Side-chain replacements in an antibody Fv against a PemK-like protein

The target was a PemK-like protein from Nostocaceae: MGSILWIDGNDVVVAVVTSAKPRTQTDVPLNDWAASGLRVASTVRLSRLNCLEQFLLLAKIGQISELDAKHLKEVWDLYIKPQF

The starting Fv, numbered sequentially along each chain, was: VH: QVQLVQSGAEVKKPGASVKVSCKASGYTSPFSLVSWVRQAPGQGIEWMGWILFFLGVPNYAQKVQGRVTMTTDRSTSTAYMDLRSLRSDDTAVYYCARYWLPPPPNSVDEEEEEVWGQGTTVTVSS VL: DVVMTQSPLSLPVTLGQPASISCRSSQSLQDEDGNNLLNWFQQRPGQSPRRLIYKASNRDSGVPDRFSGSGSGTDFTLKISRVEAEDVGFYYCMQDLHYPETFGGGTKVEIK

Predicted structure:
């Protein structure tokens, strides 16, 4: 399962979504996981990115809340963006 | 050395609430996960939930969902667990445990130290 | 919920002899990084739990090397190579890969 981060032509970049707790500084637990269509509390792993062709996406099950999007951006800006 | 100091023992009546604090002493990074467990007298250990200290995002065990709120205060390096609508079977020792998250990638050899509080006895009786 | 089954429930041991505790999970504990998210805790009488082993086989800081963990997938073992008097207490396995986090029922280690 993955959270779409952006689209690049026919490809999408996704981050892994897991039911396991945060294990690194770039693991972001979702506050509003239920409203986003997930069955259990879930964490986005920003260290686990994949680039996929769009046809490999089987279903959309929901959307990340504004709060969770803010948290993802905050962690990205603190720990991922400075790597470059 | 970091220590976790929990608030003192509490005696409550059914229907009341209890709020247990868990303060990290000394200088510590806010990039930690705080777990809460409880242990009823003579029983094993039951997970109640965790909270990511930095973002204040909790995850609660289904058994206590709706009755528990976990929060953090970055300025005092303190986590809180508030359990409402207490019942006699909530009588237990409540523990916090805190561990600091490493930067990615997480390898088998890079897990951070885990530190436990001393426990807080909560007794719920008529 | 993932069921964590420990055996034995009670383990009387002779001082200086080895001890072994088994833990079986109802689901695989291997994550996407290849780690097995199985932990072992010790709780001495009257004390808080203390993590001994994380990720199935890694000793936590300050844990004596007589403690070792092994296993993968669904079957895990905690071993004490030579039991000392201070090892008396309860031992719990715990998984934190699958929601909700679950503990085994515990194993009481005592000196006979």
């Amino acid at each position: 399962m993955g959270s779409i981060l952006w689209i690049d032509g026919n490809d999408v970049v996704v981050a892994v979504v897991t039911s396991a707790k945060p294990r690194t500084q770039t693991d972001v637990p979702l506050n509003d996981w239920a409203a986003s269509g997930l069955r259990v509390a879930s964490t986005v792993r920003l260290s686990r990115l994949n680039c996929l062709e769009q046809f490999l996406l089987l279903a959309k099950i929901g959307q990340i809340s504004e709060l969770d999007a803010k948290h993802l951006k905050e962690v990205w800006d603190l720990y991922i963006k400075p790597q470059f | 050395q970091v220590q976790l100091v929990q608030s003192g023992a509490e005696v409550k009546k059914p229907g009341a609430s209890v709020k247990v604090s868990c303060k990290a002493s000394g200088y510590t990074s806010p990039f930690s996960l705080v777990s809460w467990v409880r242990q009823a007298p003579g029983q094993g250990i039951e997970w109640m939930g965790w909270i990511l200290f930095f973002l204040g995002v909790p995850n609660y065990a289904q058994k206590v969902q709706g009755r528990v709120t976990m929060t953090t205060d970055r300025s005092t390096s303190t986590a809180y667990m508030d359990l409402r609508s207490l019942r006699s079977d909530d009588t237990a020792v409540y523990y916090c445990a805190r561990y600091w998250l490493p930067p990615p990638p997480n390898s088998v050899d890079e897990e951070e130290e885990e530190v436990w509080g001393q426990g807080t006895t909560v007794t719920v009786s008529s | 919920d993932v069921v964590m089954t420990q055996s034995p429930l009670s383990l009387p041991v002779t001082l200086g002899q080895p001890a072994s505790i088994s833990c079986r999970s109802s689901q695989s504990l291997q994550d996407e990084d290849g780690n097995n998210l199985l932990n072992w805790f010790q709780q001495r009488p009257g004390q808080s739990p203390r993590r001994l082993i994380y990720k199935a086989s890694n000793r936590d800081s300050g844990v004596p090397d007589r403690f070792s963990g092994s296993g993968s997938g669904t079957d895990f073992t905690l071993k004490i190579s030579r039991v000392e008097a201070e090892d008396v207490g309860f031992y719990y396995c715990m998984q934190d890969l699958h929601y909700p986090e679950t503990f085994g029922g515990g194993t009481k280690v005592e000196i006979k």

All structures and outcomes here came from comparing computed predictions of the complex, and none was measured.

The first trial made the heavy-chain replacement P58N in CDR-H2, where the proline grazed target N31. The change was predicted to be neutral, and the starting Fv remained the working design. The asparagine found no lasting contact, suggesting that this position contributed little.

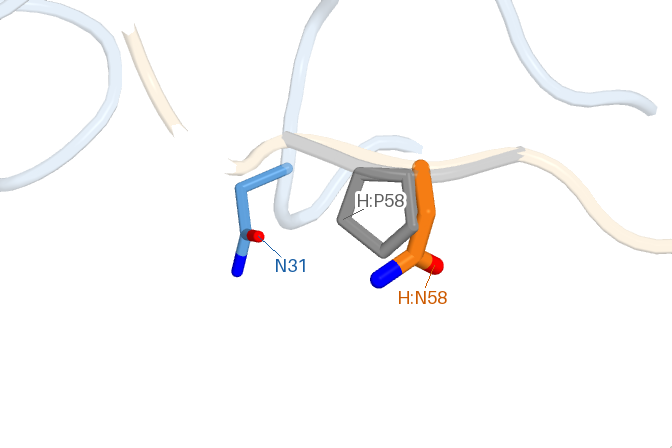
Heavy-chain P58N is shown near target N31, with the old side chain gray, the new one orange and the target blue. The close-ups each come from a single predicted structure, whose polar contacts are dashed; the text follows the consensus of the predictions, so the two can differ.

The second trial combined heavy-chain L101F and P102T in CDR-H3. L101 lay along target P22, R23, T24 and Q25, and both old residues made backbone hydrogen bonds with Q25. The variant ranked lower and was dropped. F101 covered the same stretch, but both hydrogen bonds disappeared, so the pair may have distorted the backbone's fit to this target loop.

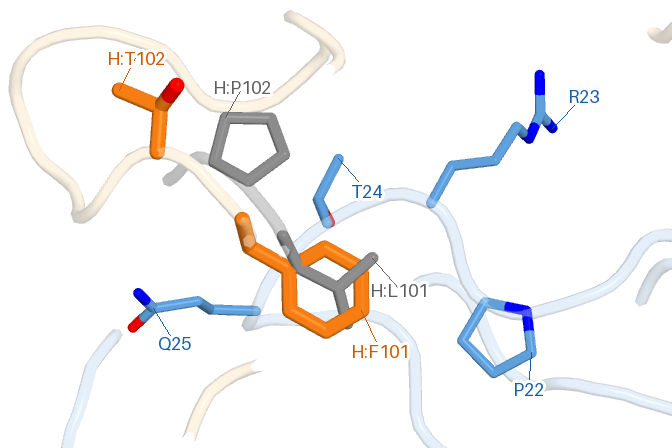
Heavy-chain L101F and P102T are shown with target P22, R23, T24 and Q25.

The third trial paired heavy-chain L101I, against that same loop, with F31L in CDR-H1, where the phenylalanine touched target Q25 and Y79. This design was predicted to bind more weakly. L31 no longer reached Y79, and I101 kept its hydrogen bond but packed against only R23 and T24. Either loss of packing could have been responsible.

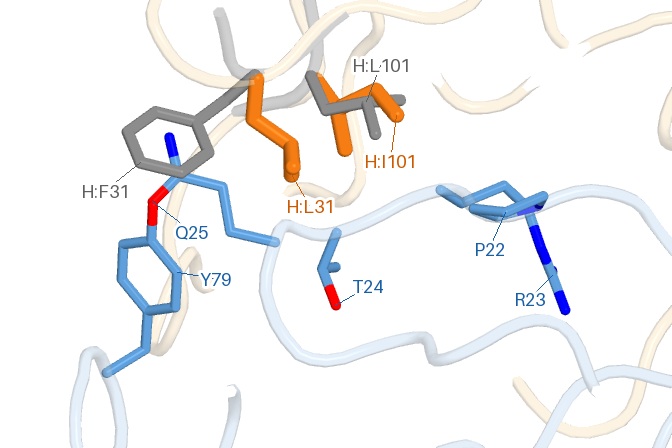
Heavy-chain L101I and F31L appear beside target P22 through Q25 and Y79.

The fourth trial introduced heavy-chain P104H with light-chain L37Y and Y99S. On the target, the proline contacted T24, T26 and S47, the leucine rested on R23, and the tyrosine brushed S19 and V40. The combination ranked higher and became the working design. H104 and S99 made only glancing contacts, while Y37 stayed on R23. An aromatic ring can suit arginine's flat charged group, but the interface lost contacts overall, leaving the gain unexplained.

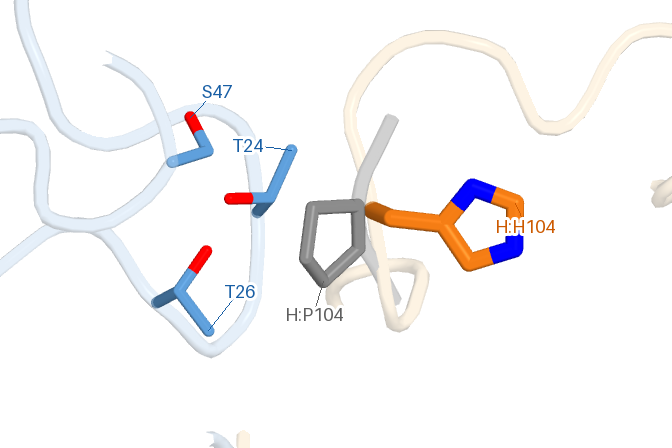
Heavy-chain P104H is shown with target T24, T26 and S47.

In the fifth trial, light-chain H98G removed a CDR-L3 side chain that had no consistent target contact. The replacement was predicted to be beneficial and was carried forward. Glycine made no contact either, but nearby light-chain D96 gained a salt bridge to target R23. Added backbone freedom may have let the loop position that aspartate better.

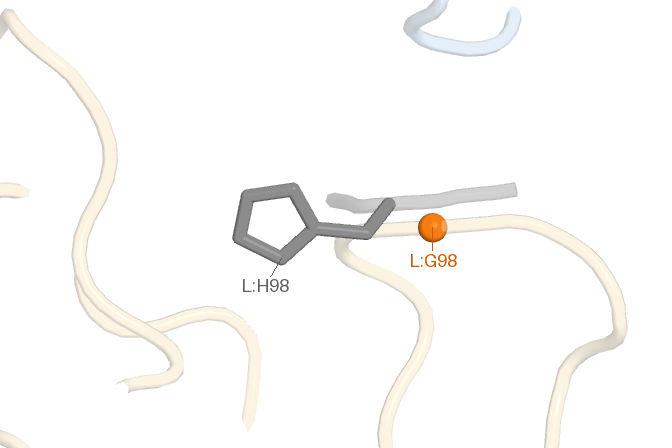
Light-chain H98G is shown with no target residue close enough to draw.

The sixth trial brought together heavy-chain F31H and light-chain Y37W and L97Y. F31 lay against target Q25, L78 and Y79, Y37 rested on target R23, and L97 skimmed target A20 and R23. The ranking hardly moved, and the working design stood. H31 hydrogen-bonded to Y79 but left L78, W37 stayed on R23, and Y97 made a backbone hydrogen bond to R23. The new bonds may only have repaid the cost of displacing water.

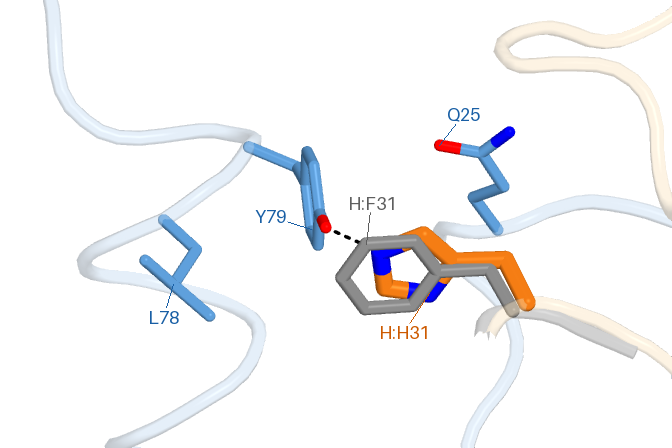
Heavy-chain F31H appears with target Q25, L78 and Y79.

The seventh trial made heavy-chain H104S, P105E and S107D. H104 lightly touched target T24 and T26, P105 packed against target T24 and S47, and S107 had no regular partner. The set was predicted to be neutral and was not kept. E105 formed salt bridges with target R45 and R48, while S104 and D107 stayed peripheral. Light-chain carboxylates already served this basic patch, so another perhaps added little.

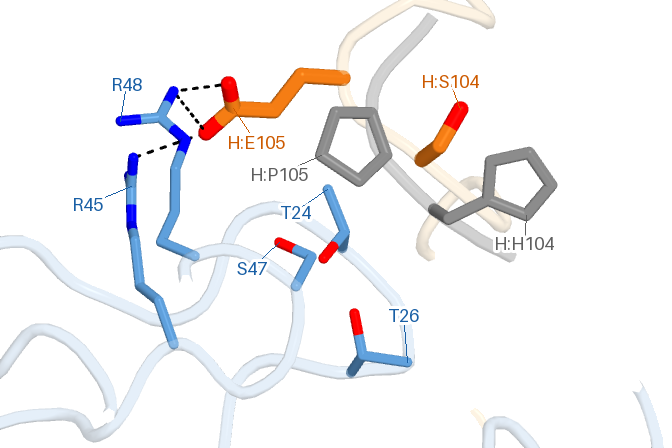
Heavy-chain P105E and H104S are shown with target T24, T26, R45, S47 and R48.

The eighth trial replaced two heavy-chain phenylalanines, through F31N and F54L. Both touched target L78, and F31 also met target Q25 and Y79. Predicted to stabilize the complex, the pair entered the working design. The asparagine retained Q25 and Y79, and the leucine retained L78. Heavy-chain L55 and L101 also gained packing on target V75 and Q25, respectively. Smaller side chains may have allowed closer seating, though neither replacement was tested alone.

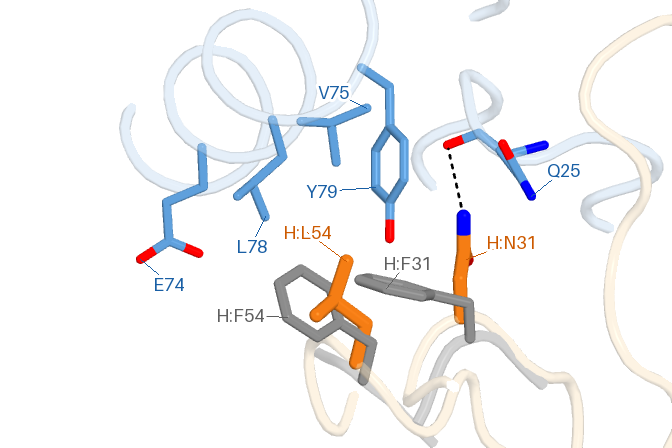
Heavy-chain F31N and F54L appear with target Q25, E74, V75, L78 and Y79.

The ninth trial combined the heavy-chain reversion N31F, beside target Q25 and Y79, with heavy-chain L52E, where leucine rested on target P29. The result ranked lower. Both new residues kept those partners, but heavy-chain L54 and L55 lost target L78 and V75. A carboxylate against nonpolar proline, the restored ring, or both may have shifted CDR-H2 away from the helix.

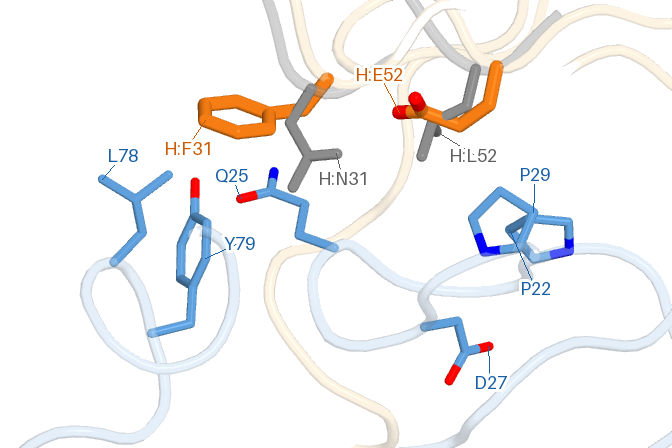
Heavy-chain N31F and L52E are shown near target Q25, P29 and Y79.

The tenth trial made heavy-chain L54G with light-chain E32L and D33S. The leucine contacted target L78, and the two acids formed salt bridges with target R45 and R48. Weaker binding was predicted. None of the new residues held a target contact, so the cost probably reflected lost nonpolar packing, lost charge pairing, or both.

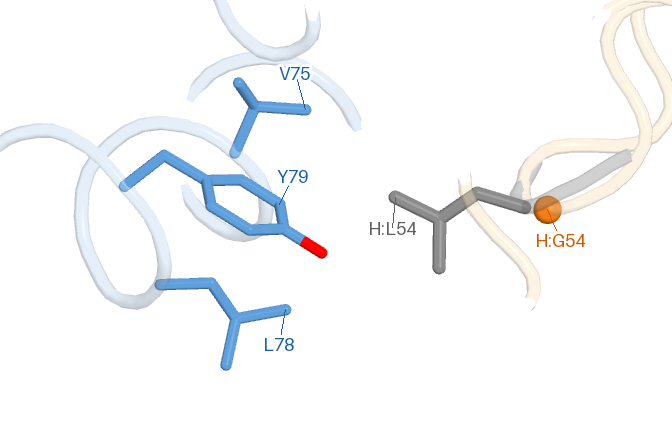
Heavy-chain L54G appears with target V75, L78 and Y79.

The eleventh trial tested heavy-chain L55K alone, at a leucine lying against target H71 and V75. It was predicted to be strongly deleterious. Lysine kept H71 and formed a salt bridge with target E74, but lost V75, while heavy-chain L54 lost target L78. The charge pair apparently could not substitute for nonpolar packing along the helix.

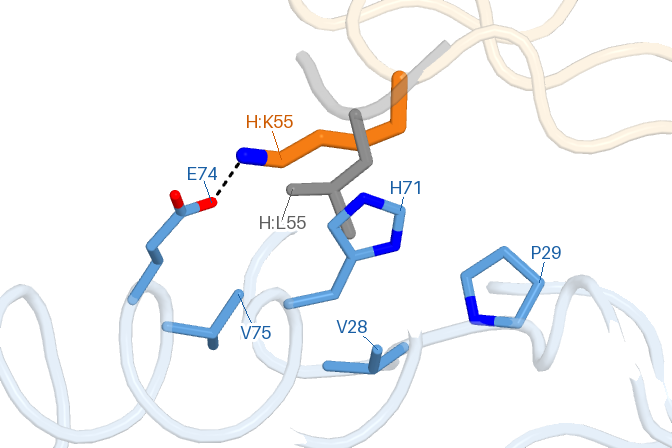
Heavy-chain L55K is shown with target H71, E74 and V75.

The twelfth trial joined heavy-chain L55G and P103N with light-chain E101V. On the target, the leucine covered H71 and V75, the proline met Q25, and the glutamate paired with K21. The variant ranked far lower. It could not be placed reliably on the target, so its contacts were unknown, although removing several supports at once was a plausible cause.

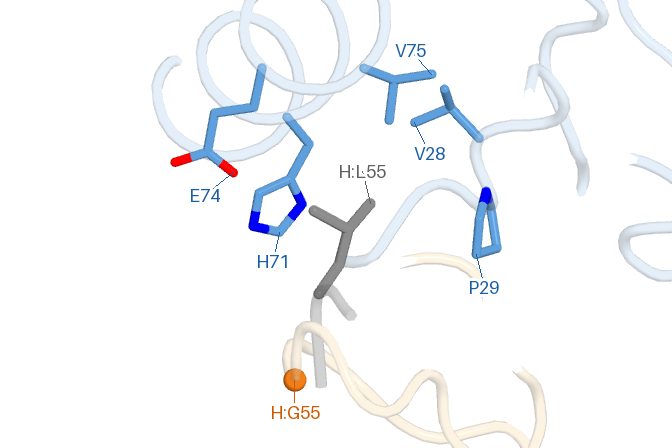
Heavy-chain L55G, laid onto the earlier design's pose, appears near target H71, E74 and V75.

The thirteenth trial made heavy-chain L52M, H104S and S107D. L52 sat on target P29, H104 grazed target T24, and S107 lacked a stable contact. Predicted binding was essentially unchanged, and the working design stayed. The new residues reproduced the old contacts, suggesting that methionine could fill leucine's nonpolar role.

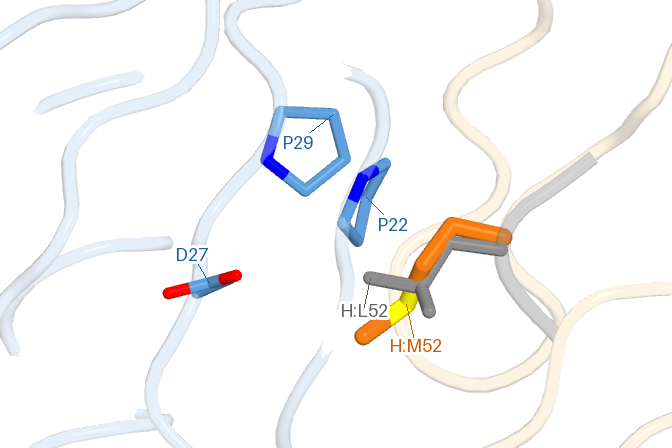
Heavy-chain L52M is shown with target P22, D27 and P29.

The fourteenth trial combined heavy-chain L55Y, at target H71 and V75, heavy-chain P103S, at target Q25, and light-chain Y37Q, at target R23. Together they were predicted to destabilize the complex. Y55 kept its partners and hydrogen-bonded to target E74, Q37 added a hydrogen bond to R23, and S103 made only faint contacts. Heavy-chain L54 and L101 both lost packing, which may have outweighed the polar gains.

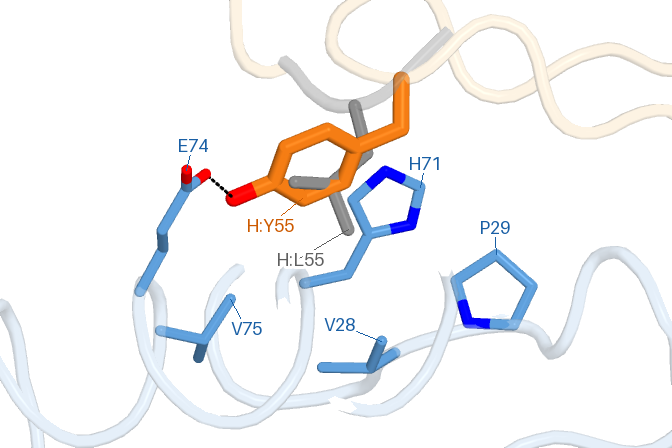
Heavy-chain L55Y appears with target H71, E74 and V75.

The fifteenth trial made heavy-chain L54V and V57L with light-chain D33Q. L54 touched target L78, V57 lay on target P29 and N31, and D33 paired with target R48. This design was predicted to bind much more weakly. Although L57 additionally reached target H71, V54 lost L78, heavy-chain L55 lost target V75, and Q33 only brushed R48. A poorer fit to the helix and the missing salt bridge were both likely contributors.

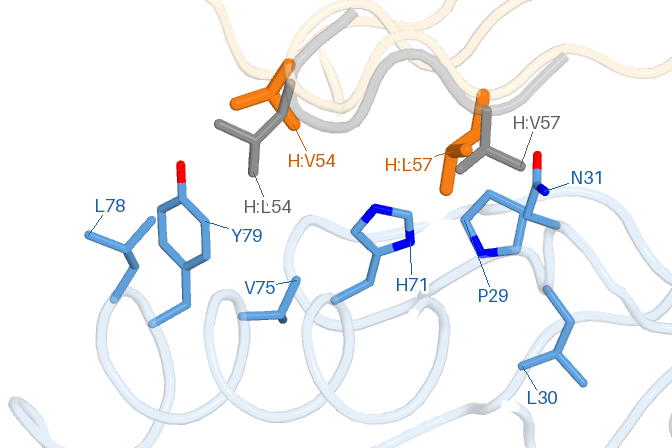
Heavy-chain V57L and L54V are shown with target P29, N31, H71, V75, L78 and Y79.

The sixteenth trial paired heavy-chain L55H and L101Q, changing the leucines on target H71 and V75 and on target P22 through Q25. The variant ranked far below the working design. H55 hydrogen-bonded to target E74 but lost V75, Q101 retained only T24, and the backbone hydrogen bonds to Q25 vanished. These polar side chains seemed to loosen two separate patches, though their shares could not be separated.

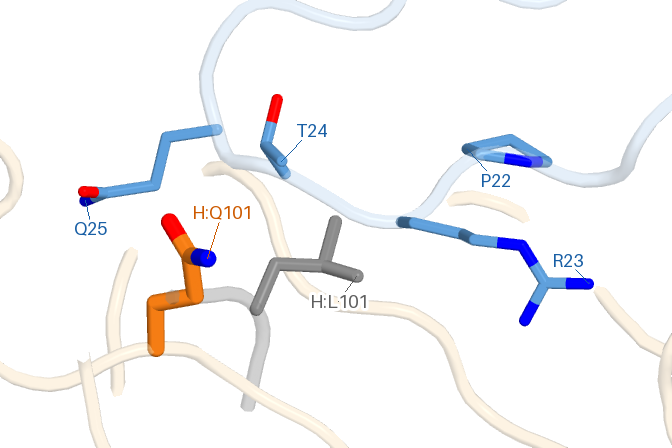
Heavy-chain L101Q appears with target P22, R23, T24 and Q25.

The best design overall was the one from the eighth trial, which ranked far higher than the start and had a confidently predicted interface. It carried heavy-chain F31N, F54L and P104H and light-chain L37Y, H98G and Y99S.

Its sequence was: VH: QVQLVQSGAEVKKPGASVKVSCKASGYTSPNSLVSWVRQAPGQGIEWMGWILFLLGVPNYAQKVQGRVTMTTDRSTSTAYMDLRSLRSDDTAVYYCARYWLPPHPNSVDEEEEEVWGQGTTVTVSS VL: DVVMTQSPLSLPVTLGQPASISCRSSQSLQDEDGNNYLNWFQQRPGQSPRRLIYKASNRDSGVPDRFSGSGSGTDFTLKISRVEAEDVGFYYCMQDLGSPETFGGGTKVEIK

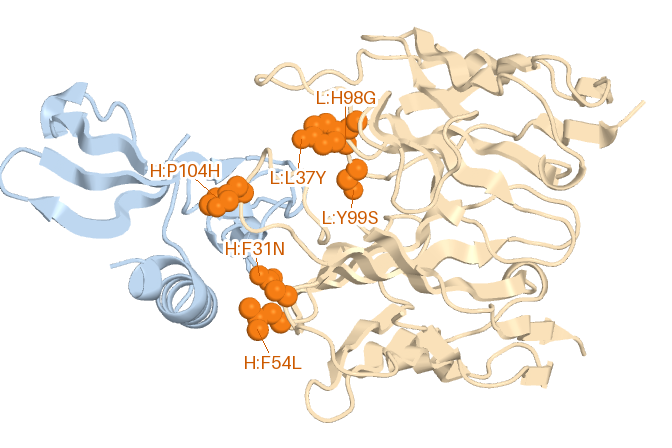
The final complex is shown with the target pale blue, the binder pale orange and the side chains that differ from the start as orange spheres.

Against this target, the predictions favored medium-sized nonpolar side chains in CDR-H2: heavy-chain L54 and L55 on target H71, V75 and L78, and leucine or methionine at heavy-chain position 52, alongside W50 and V57, on target P29. They also favored heavy-chain L101 and P102 along the target's P22 to Q25 loop, with their backbone hydrogen bonds intact, and a compact heavy-chain N31 when paired with L54. The basic target residues were matched by light-chain acids, with E32 on R45, D33 on R48, D96 on K21 and R23, and E101 on K21. The preferred designs also had an aromatic ring at light-chain position 37 and glycine at 98.

The predictions argued against lysine at heavy-chain position 55, and against combinations that replaced heavy-chain L55 or L101, shrank L54 or removed light-chain acids. Above all, they favored preserving close packing, since every variant that gained a polar bond to target E74 also lost packing on target L78 and ranked lower.